# Shaping a minibinder against CyaY

The starting design is a helical minibinder of 68 residues that rests two helices against a sheet and its neighbouring loops on CyaY, an iron-sulfur cluster assembly protein from Gammaproteobacteria. All structures and binding outcomes here are computer predictions, not measurements.

Target sequence: MTDSEYAQLADNTLFAIEEAVENCSVDIDYENNGGILTLTFANMSKIVINRQPPVQQLWVASKLGGFHFNYVAGQWVSDDKQATELFTVLSQLCSAQACEPVTLTSP

Starting binder: GKPSREELEKMVIDLVKSVQEAMERGEPNPEELIEQLEELLKAFEEMEESDEAYIHLLKNYIDYLKRQ

The predicted pose of the binder on its target:
């Protein structure tokens, strides 16, 4: 994947996360600072999603752990043994930090 | 004085942006960047109610830069 293709894909994915957060049933604040997207929950905990261009990944950092995602066959998939899709991981983290079920759906 | 939580959070965002810009231009000075990241990590770890998301973020960047 070219650097230009990665940049567009990563930015579109961050926008998709923002839209999913706006459309979910829970009040989650978000702020995007130049490709560093921070989600803030009512208990003041955070999830940080950011671009990692040198390895063409997206990184997710939370109090539950860190995750790195590769773009494989049209999906962002974690590079651990679970190989979990990005919005599935984000839904799990958001549910834990919101203390109620949250489903983030890719538009 | 000790920086507030909000000040430390701004410092994290600014430093990570600087690291990303250096990595994208292909001219990183990993030693200097690692020192700055480690100082900021230490400040977070010394806080009584530190935010683990920022600690994980900083550790990820430090680990990545050390492996380059």
């Amino acid at each position: 994947m070219t650097d230009s293709e990665y940049a567009q894909l990563a930015d579109n994915t961050l926008f998709a996360i923002e839209e999913a957060v706006e459309n979910c049933s829970v009040d989650i604040d978000y702020e995007n600072n130049g490709g560093i997207l921070t989600l803030t929950f009512a208990n003041m905990s955070k999830i940080v999603i950011n671009r990692q261009p040198p390895v063409q990944q997206l990184w997710v950092a939370s109090k539950l752990g860190g995750f790195h995602f590769n773009y494989v066959a049209g999906q962002w998939v974690s590079d651990d043994k679970q190989a979990t899709e990005l919005f599935t991981v984000l839904s799990q983290l958001c549910s834990a930090q919101a203390c109620e079920p949250v489903t983030l759906t890719s538009p | 004085g000790k920086p507030s939580r909000e000040e430390l959070e701004k410092m994290v965002i600014d430093l990570v942006k600087s690291v990303q810009e250096a990595m994208e231009r292909g001219e990183p000075n990993p030693e200097e960047l690692i020192e700055q990241l480690e100082e900021l990590l230490k400040a977070f770890e010394e806080m009584e109610e530190s935010d683990e998301a920022y600690i994980h973020l900083l550790k990820n960047y430090i680990d990545y830069l050390k492996r380059q």

On binder helix 1, I13 and V16 cover target I36, while Q20, M23 and E24 meet the target stretch from R51 to P54. Helix 3 runs from target K46 and K63 toward W59, anchored by hydrogen bonds from binder H56 and Y61. Each step mutates the running best, initially this design, and is compared with it.

## Helix 3 along the sheet

What does M23A+Y54F do, given that binder M23 rests on target P54, and Y54 on target K46 and V48? Predicted binding is essentially unchanged, so neither mutation is kept. A23 barely reaches the proline, while F54 keeps both contacts, suggesting that the tyrosine hydroxyl matters little.

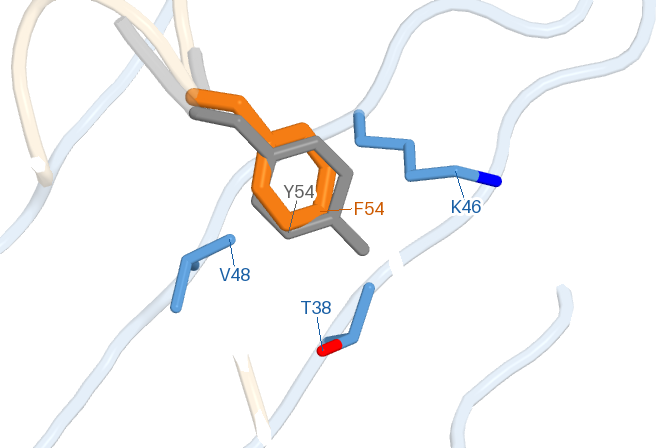
Y54F beside target T38, K46 and V48, with the old side chain gray, the new one orange and target residues blue. The close-ups each come from a single predicted structure, whose polar contacts are dashed; only those that persist from model to model count as bonds in the text.

How does A53L+L57M fare, where binder A53 sits against target K46 and S62, and L57 grazes target V48, N50 and A61? The pair is predicted to diminish binding. No reliable pose emerges; crowding by the larger residue at 53 is one possibility.

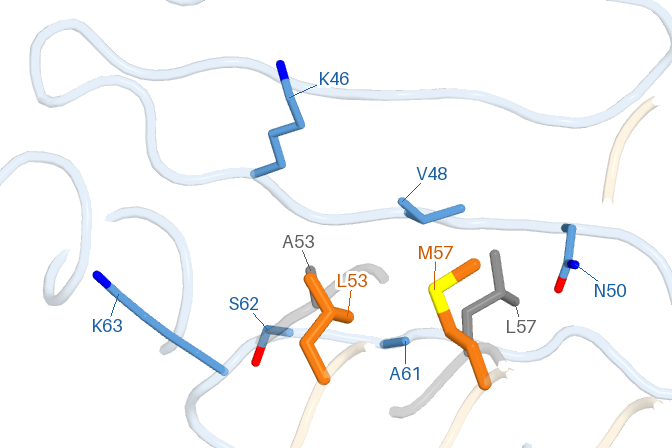
A53L+L57M near target K46, V48, A61 and S62.

What about E9D+L57N+N60D? Binder E9 skims target K46, L57 lies lightly on the sheet, and N60 rests on target W59. Predicted binding is sharply diminished. The model cannot place this binder confidently, and any of the three mutations could contribute.

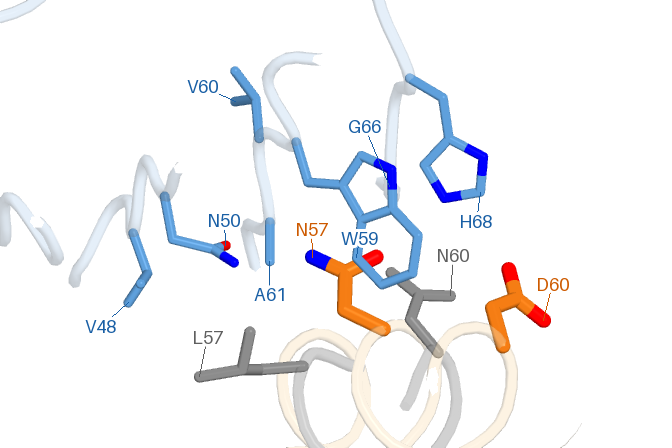
L57N+N60D near target V48, N50, W59 and H68.

What happens with L57K alone, replacing the leucine that grazes target V48, N50 and A61? It is predicted to diminish binding greatly, leaving no dependable pose. A charge is probably costly in this largely nonpolar spot, however light the leucine's contacts.

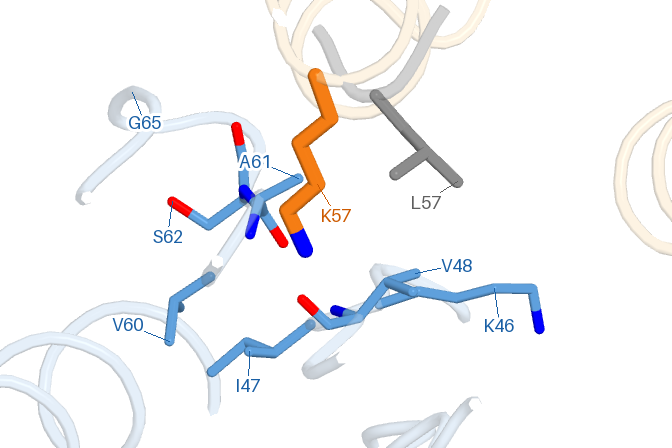
L57K, laid onto the earlier design's pose, near target K46, V48 and A61.

And N60D alone, at the asparagine lying on target W59? This is predicted to boost binding greatly and becomes the running best. D60 keeps that contact and adds a hydrogen bond to target H68, while binder L57 settles onto target A61. The carboxylate likely suits the histidine better than the amide does.

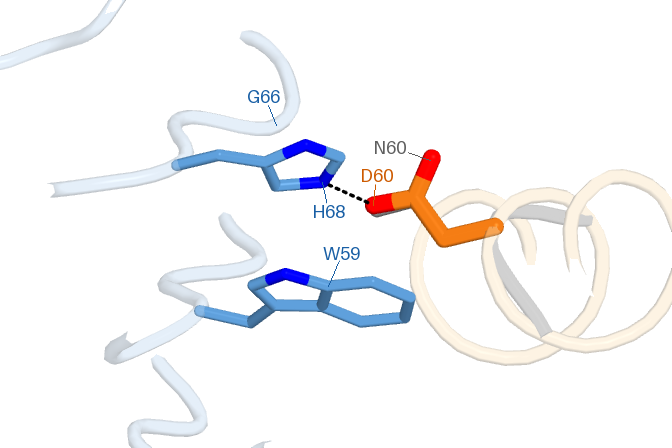
N60D with target W59, G66 and H68.

## The proline loop and its surroundings

What comes of D14E+Y54F+Y64W? Binder D14 has no steady partner, Y54 covers target K46 and V48, and Y64 touches target W59. Predicted binding holds level, and the running best stays. W64 additionally reaches target P54 and F54 keeps its contacts, with no evident net benefit.

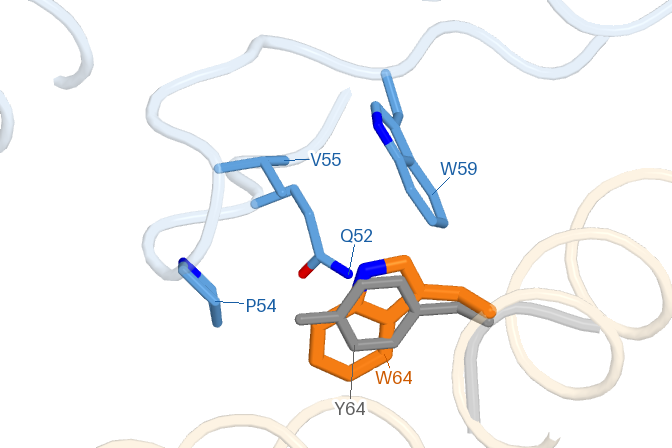
Y64W among target Q52, P54, V55 and W59.

How does V19I+E24R+Y64W compare, with binder V19 off the interface, E24 brushing target P53, and Y64 on target W59? The trio is predicted to boost binding, and all three carry forward. W64 spans target P54, V55 and W59, while I19 and R24 make no steady contact. The broader ring may help, but the previous step also contains it, so it cannot take sole credit.

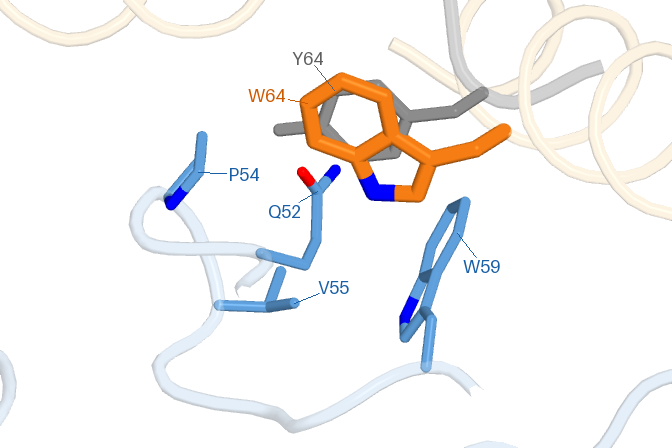
Y64W with target Q52, P54, V55 and W59.

Where does D14E+Q20N+Y54F lead? Binder Q20 hydrogen-bonds to the backbone of target R51 and lies against P53; D14 is free, and Y54 covers target K46 and V48. Binding is predicted to diminish. The shorter N20 loses both interactions, making it the main suspect, since the other two mutations appear in an earlier neutral step.

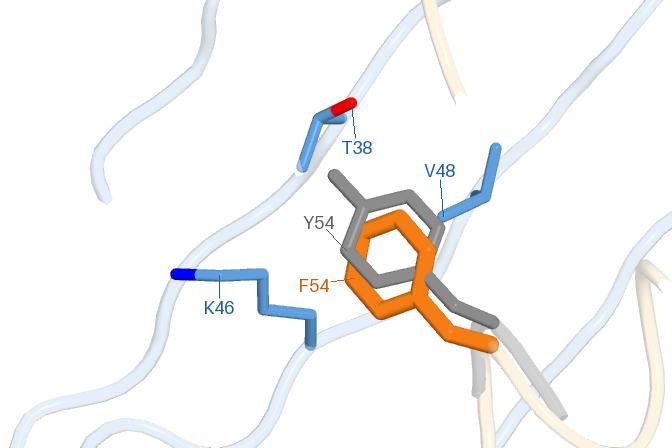
Y54F near target T38, K46 and V48.

What follows from I13M+Q20V, where binder I13 covers target N33 and I36, and Q20 meets target R51 and P53? The combination is predicted to diminish binding. M13 retains only I36 and V20 only P53, although binder Y61 picks up a bond to the target R51 backbone. Either mutation may fit less closely.

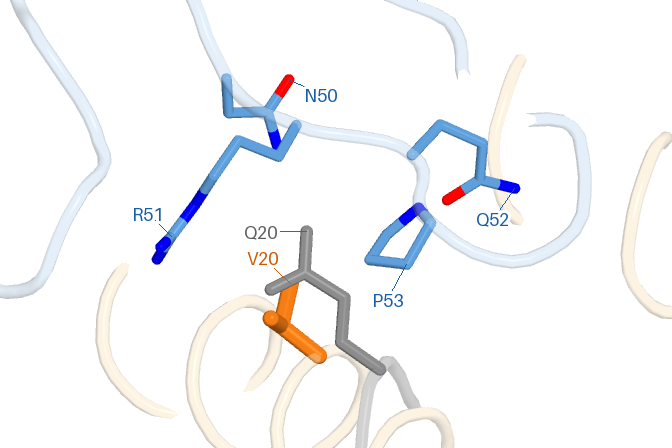
Q20V beside target N50, R51, Q52 and P53.

## Contacts across both helices

What is the effect of H56Q+D60V? Binder H56 bonds to the target S62 backbone and rests on G65, while D60 engages target W59 and H68. Predicted binding is severely diminished, with no trustworthy pose. Valine cannot hydrogen-bond to H68, and glutamine may not reproduce the histidine's fit.

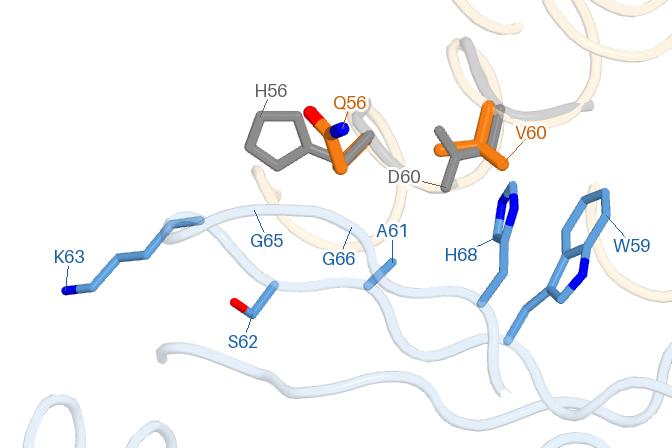
H56Q+D60V near target W59, S62, G65 and H68.

How about V16A+M23L+L57F, at binder residues touching target I36, P54 and A61 respectively? Together they are predicted to diminish binding greatly. L23 keeps its contact, but A16 barely reaches I36 and F57 lies on V48 and N50 instead of A61. Binder Y61 loses its bond to target N50 and its packing on W59, perhaps displaced by the bulky ring.

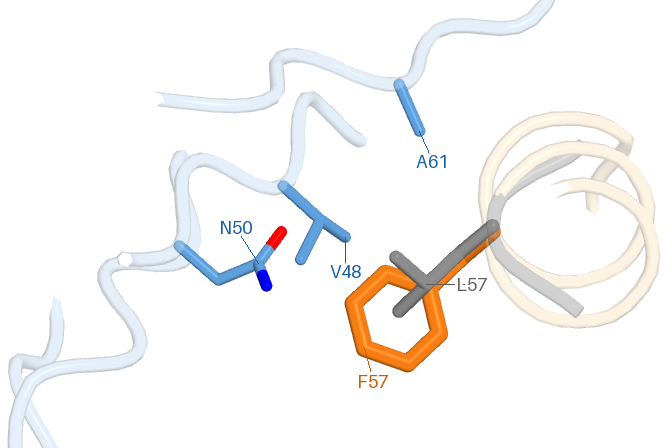
L57F with target V48, N50 and A61.

What does E9D+K17L bring? Binder E9 skims target K46, and K17 bonds to target N33 while lying on N33 and I36. The predicted effect on binding is negligible, and neither mutation is kept. D9 still skims K46, and L17 packs against G34 and I36, possibly offsetting the lost hydrogen bond.

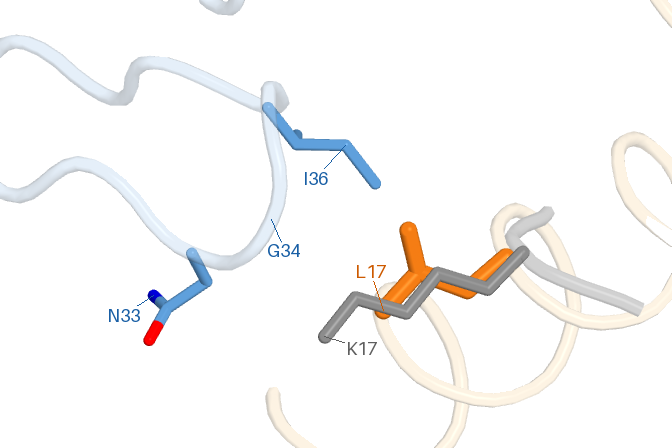
K17L near target N33, G34 and I36.

What happens under A53I+D60N, with binder A53 against target K46 and S62, and D60 on target W59 and H68? The model predicts greatly diminished binding and finds no convincing pose. This reverses the helpful N60D, and branched isoleucine may also crowd the alanine's site.

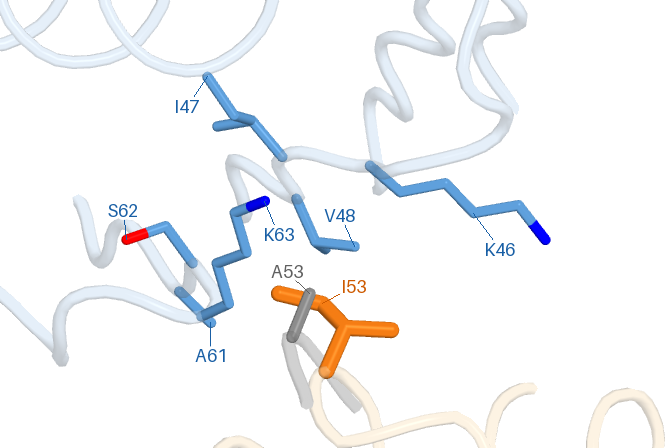
A53I beside target K46, V48, S62 and K63.

What of I13K+A53S+Y61W? Binder I13 covers target N33 and I36, A53 meets target K46 and S62, and Y61 bonds to target N50 and Q52 beside W59. Predicted binding is drastically diminished, and the pose is uncertain. A charge beside I36 and the missing tyrosine hydroxyl are both plausible causes.

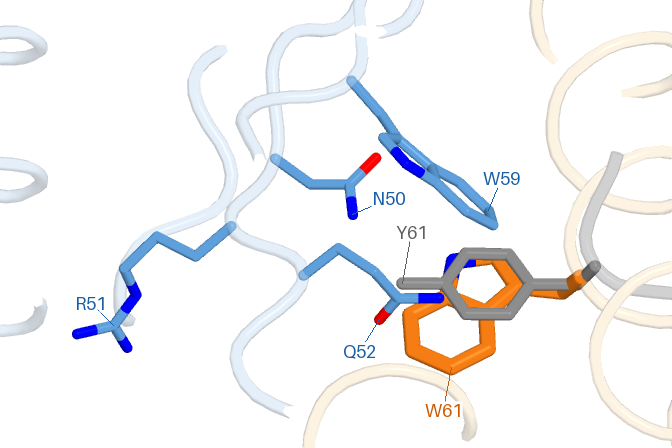
Y61W among target N50, R51, Q52 and W59.

How does K17G+A53K+L57I play out, when binder K17 touches target N33 and I36, A53 target K46 and S62, and L57 target A61? It is predicted to diminish binding steeply, without a settled pose. Glycine can weaken a helix, and K53 would bring bulk and positive charge near target K46, but these effects are not separated.

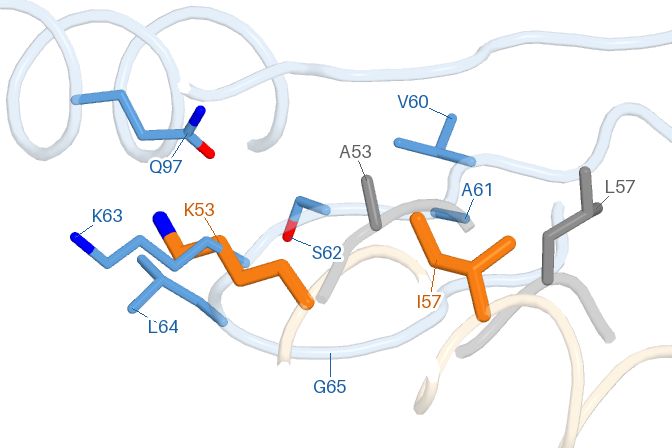
A53K+L57I, laid onto the earlier design's pose, near target A61, S62 and K63.

What results from R24E+D60N+W64Y, which restores three starting residues? Binder R24 has no steady partner, D60 engages target W59 and H68, and W64 spans target P54, V55 and W59. Binding is predicted to diminish greatly. N60 and Y64 each retain only W59, and losing H68 probably matters, given the effect of N60D alone.

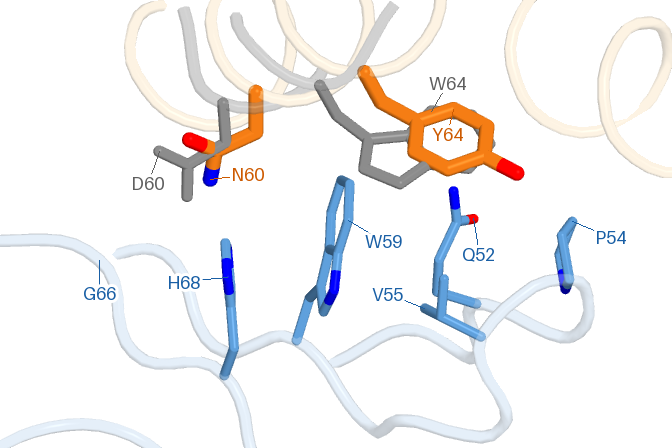
W64Y+D60N near target P54, V55, W59 and H68.

Where does H56D+Y61E take the design, given that binder H56 bonds to the target S62 backbone and Y61 to target N50 and Q52? A large drop in binding is predicted, with no credible pose. Both rings give way to acids, which likely lose packing and normally cannot donate hydrogen bonds.

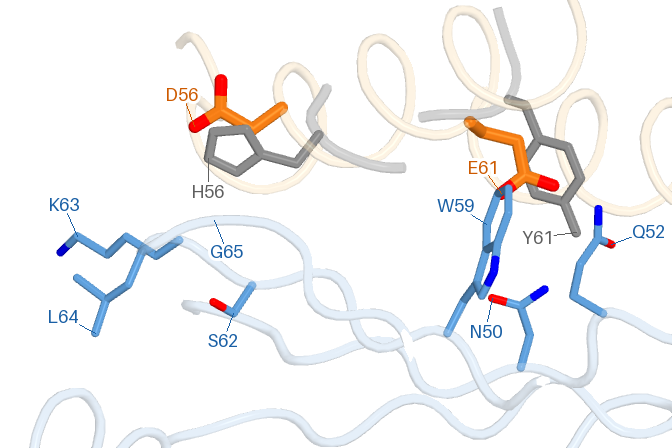
Y61E+H56D, laid onto the earlier design's pose, near target N50, Q52, W59 and S62.

What does Q20L+L37T do? Binder Q20 meets the target R51 backbone and P53, while L37, on helix 2, has no steady target contact. The pair is predicted to boost binding and becomes the running best. L20 gives up the hydrogen bond but covers both P53 and P54, plausibly through a nonpolar reach that asparagine and valine lack. T37 stays off the interface, though it could contribute indirectly.

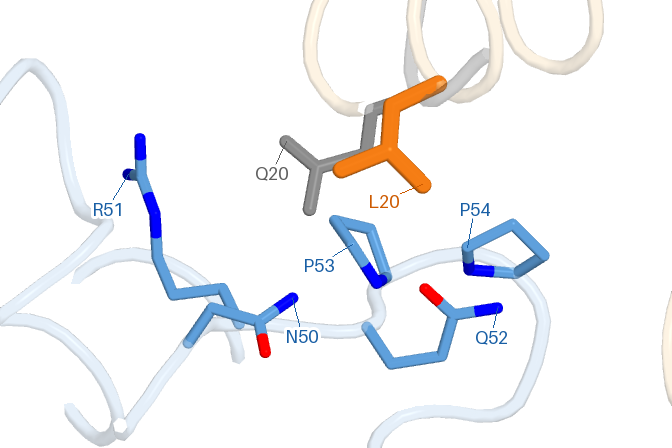
Q20L with target R51, Q52, P53 and P54.

And I13L+V16A+E52A, where binder I13 touches target N33 and I36, V16 target I36, and E52 target K63? These are predicted to diminish binding substantially. A52 still meets K63, but L13 loses N33 and A16 barely reaches I36. Packing also lapses between binder D60 and target H68, and between binder Y61 and target Q52, suggesting a wider loosening.

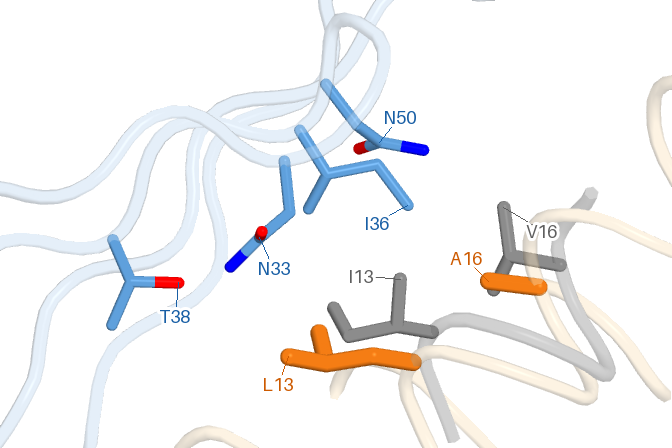
I13L+V16A near target N33, I36, T38 and N50.

## The resulting complex

The best design carries V19I+Q20L+E24R+L37T+N60D+Y64W. Together these are predicted to boost binding greatly over the start, with a confidently modelled interface.

Final binder: GKPSREELEKMVIDLVKSILEAMRRGEPNPEELIEQTEELLKAFEEMEESDEAYIHLLKDYIDWLKRQ

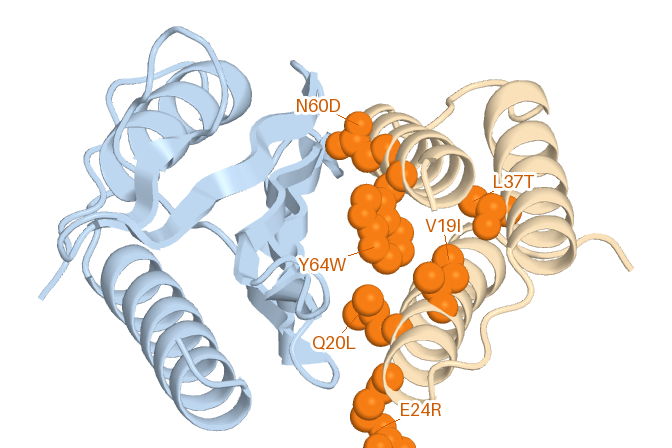
The whole final complex, with the target pale blue, the binder pale orange and side chains that differ from the start as orange spheres.

## What CyaY wants from a binder

The predictions favor a closely fitted helix 3. The clearest evidence is for binder D60, bonded to target H68, and against lysine in place of L57 over target A61. Combined mutations also favor keeping a small A53, H56 for the target S62 backbone, and Y61 for target N50 and Q52. Binder position 54 appears to accept tyrosine or phenylalanine.

Around these, the predictions favor nonpolar cover: binder I13 and V16 on target I36, L20 on target P53 and P54, and W64 on target P54 and W59. Binder positions 9, 14 and 23 look more forgiving. The changes to avoid appear to be bulk at binder 53, polar or aromatic residues at 57, shrinking 16, and replacing the rings at 56 and 61, although most of these come from steps that change several residues at once.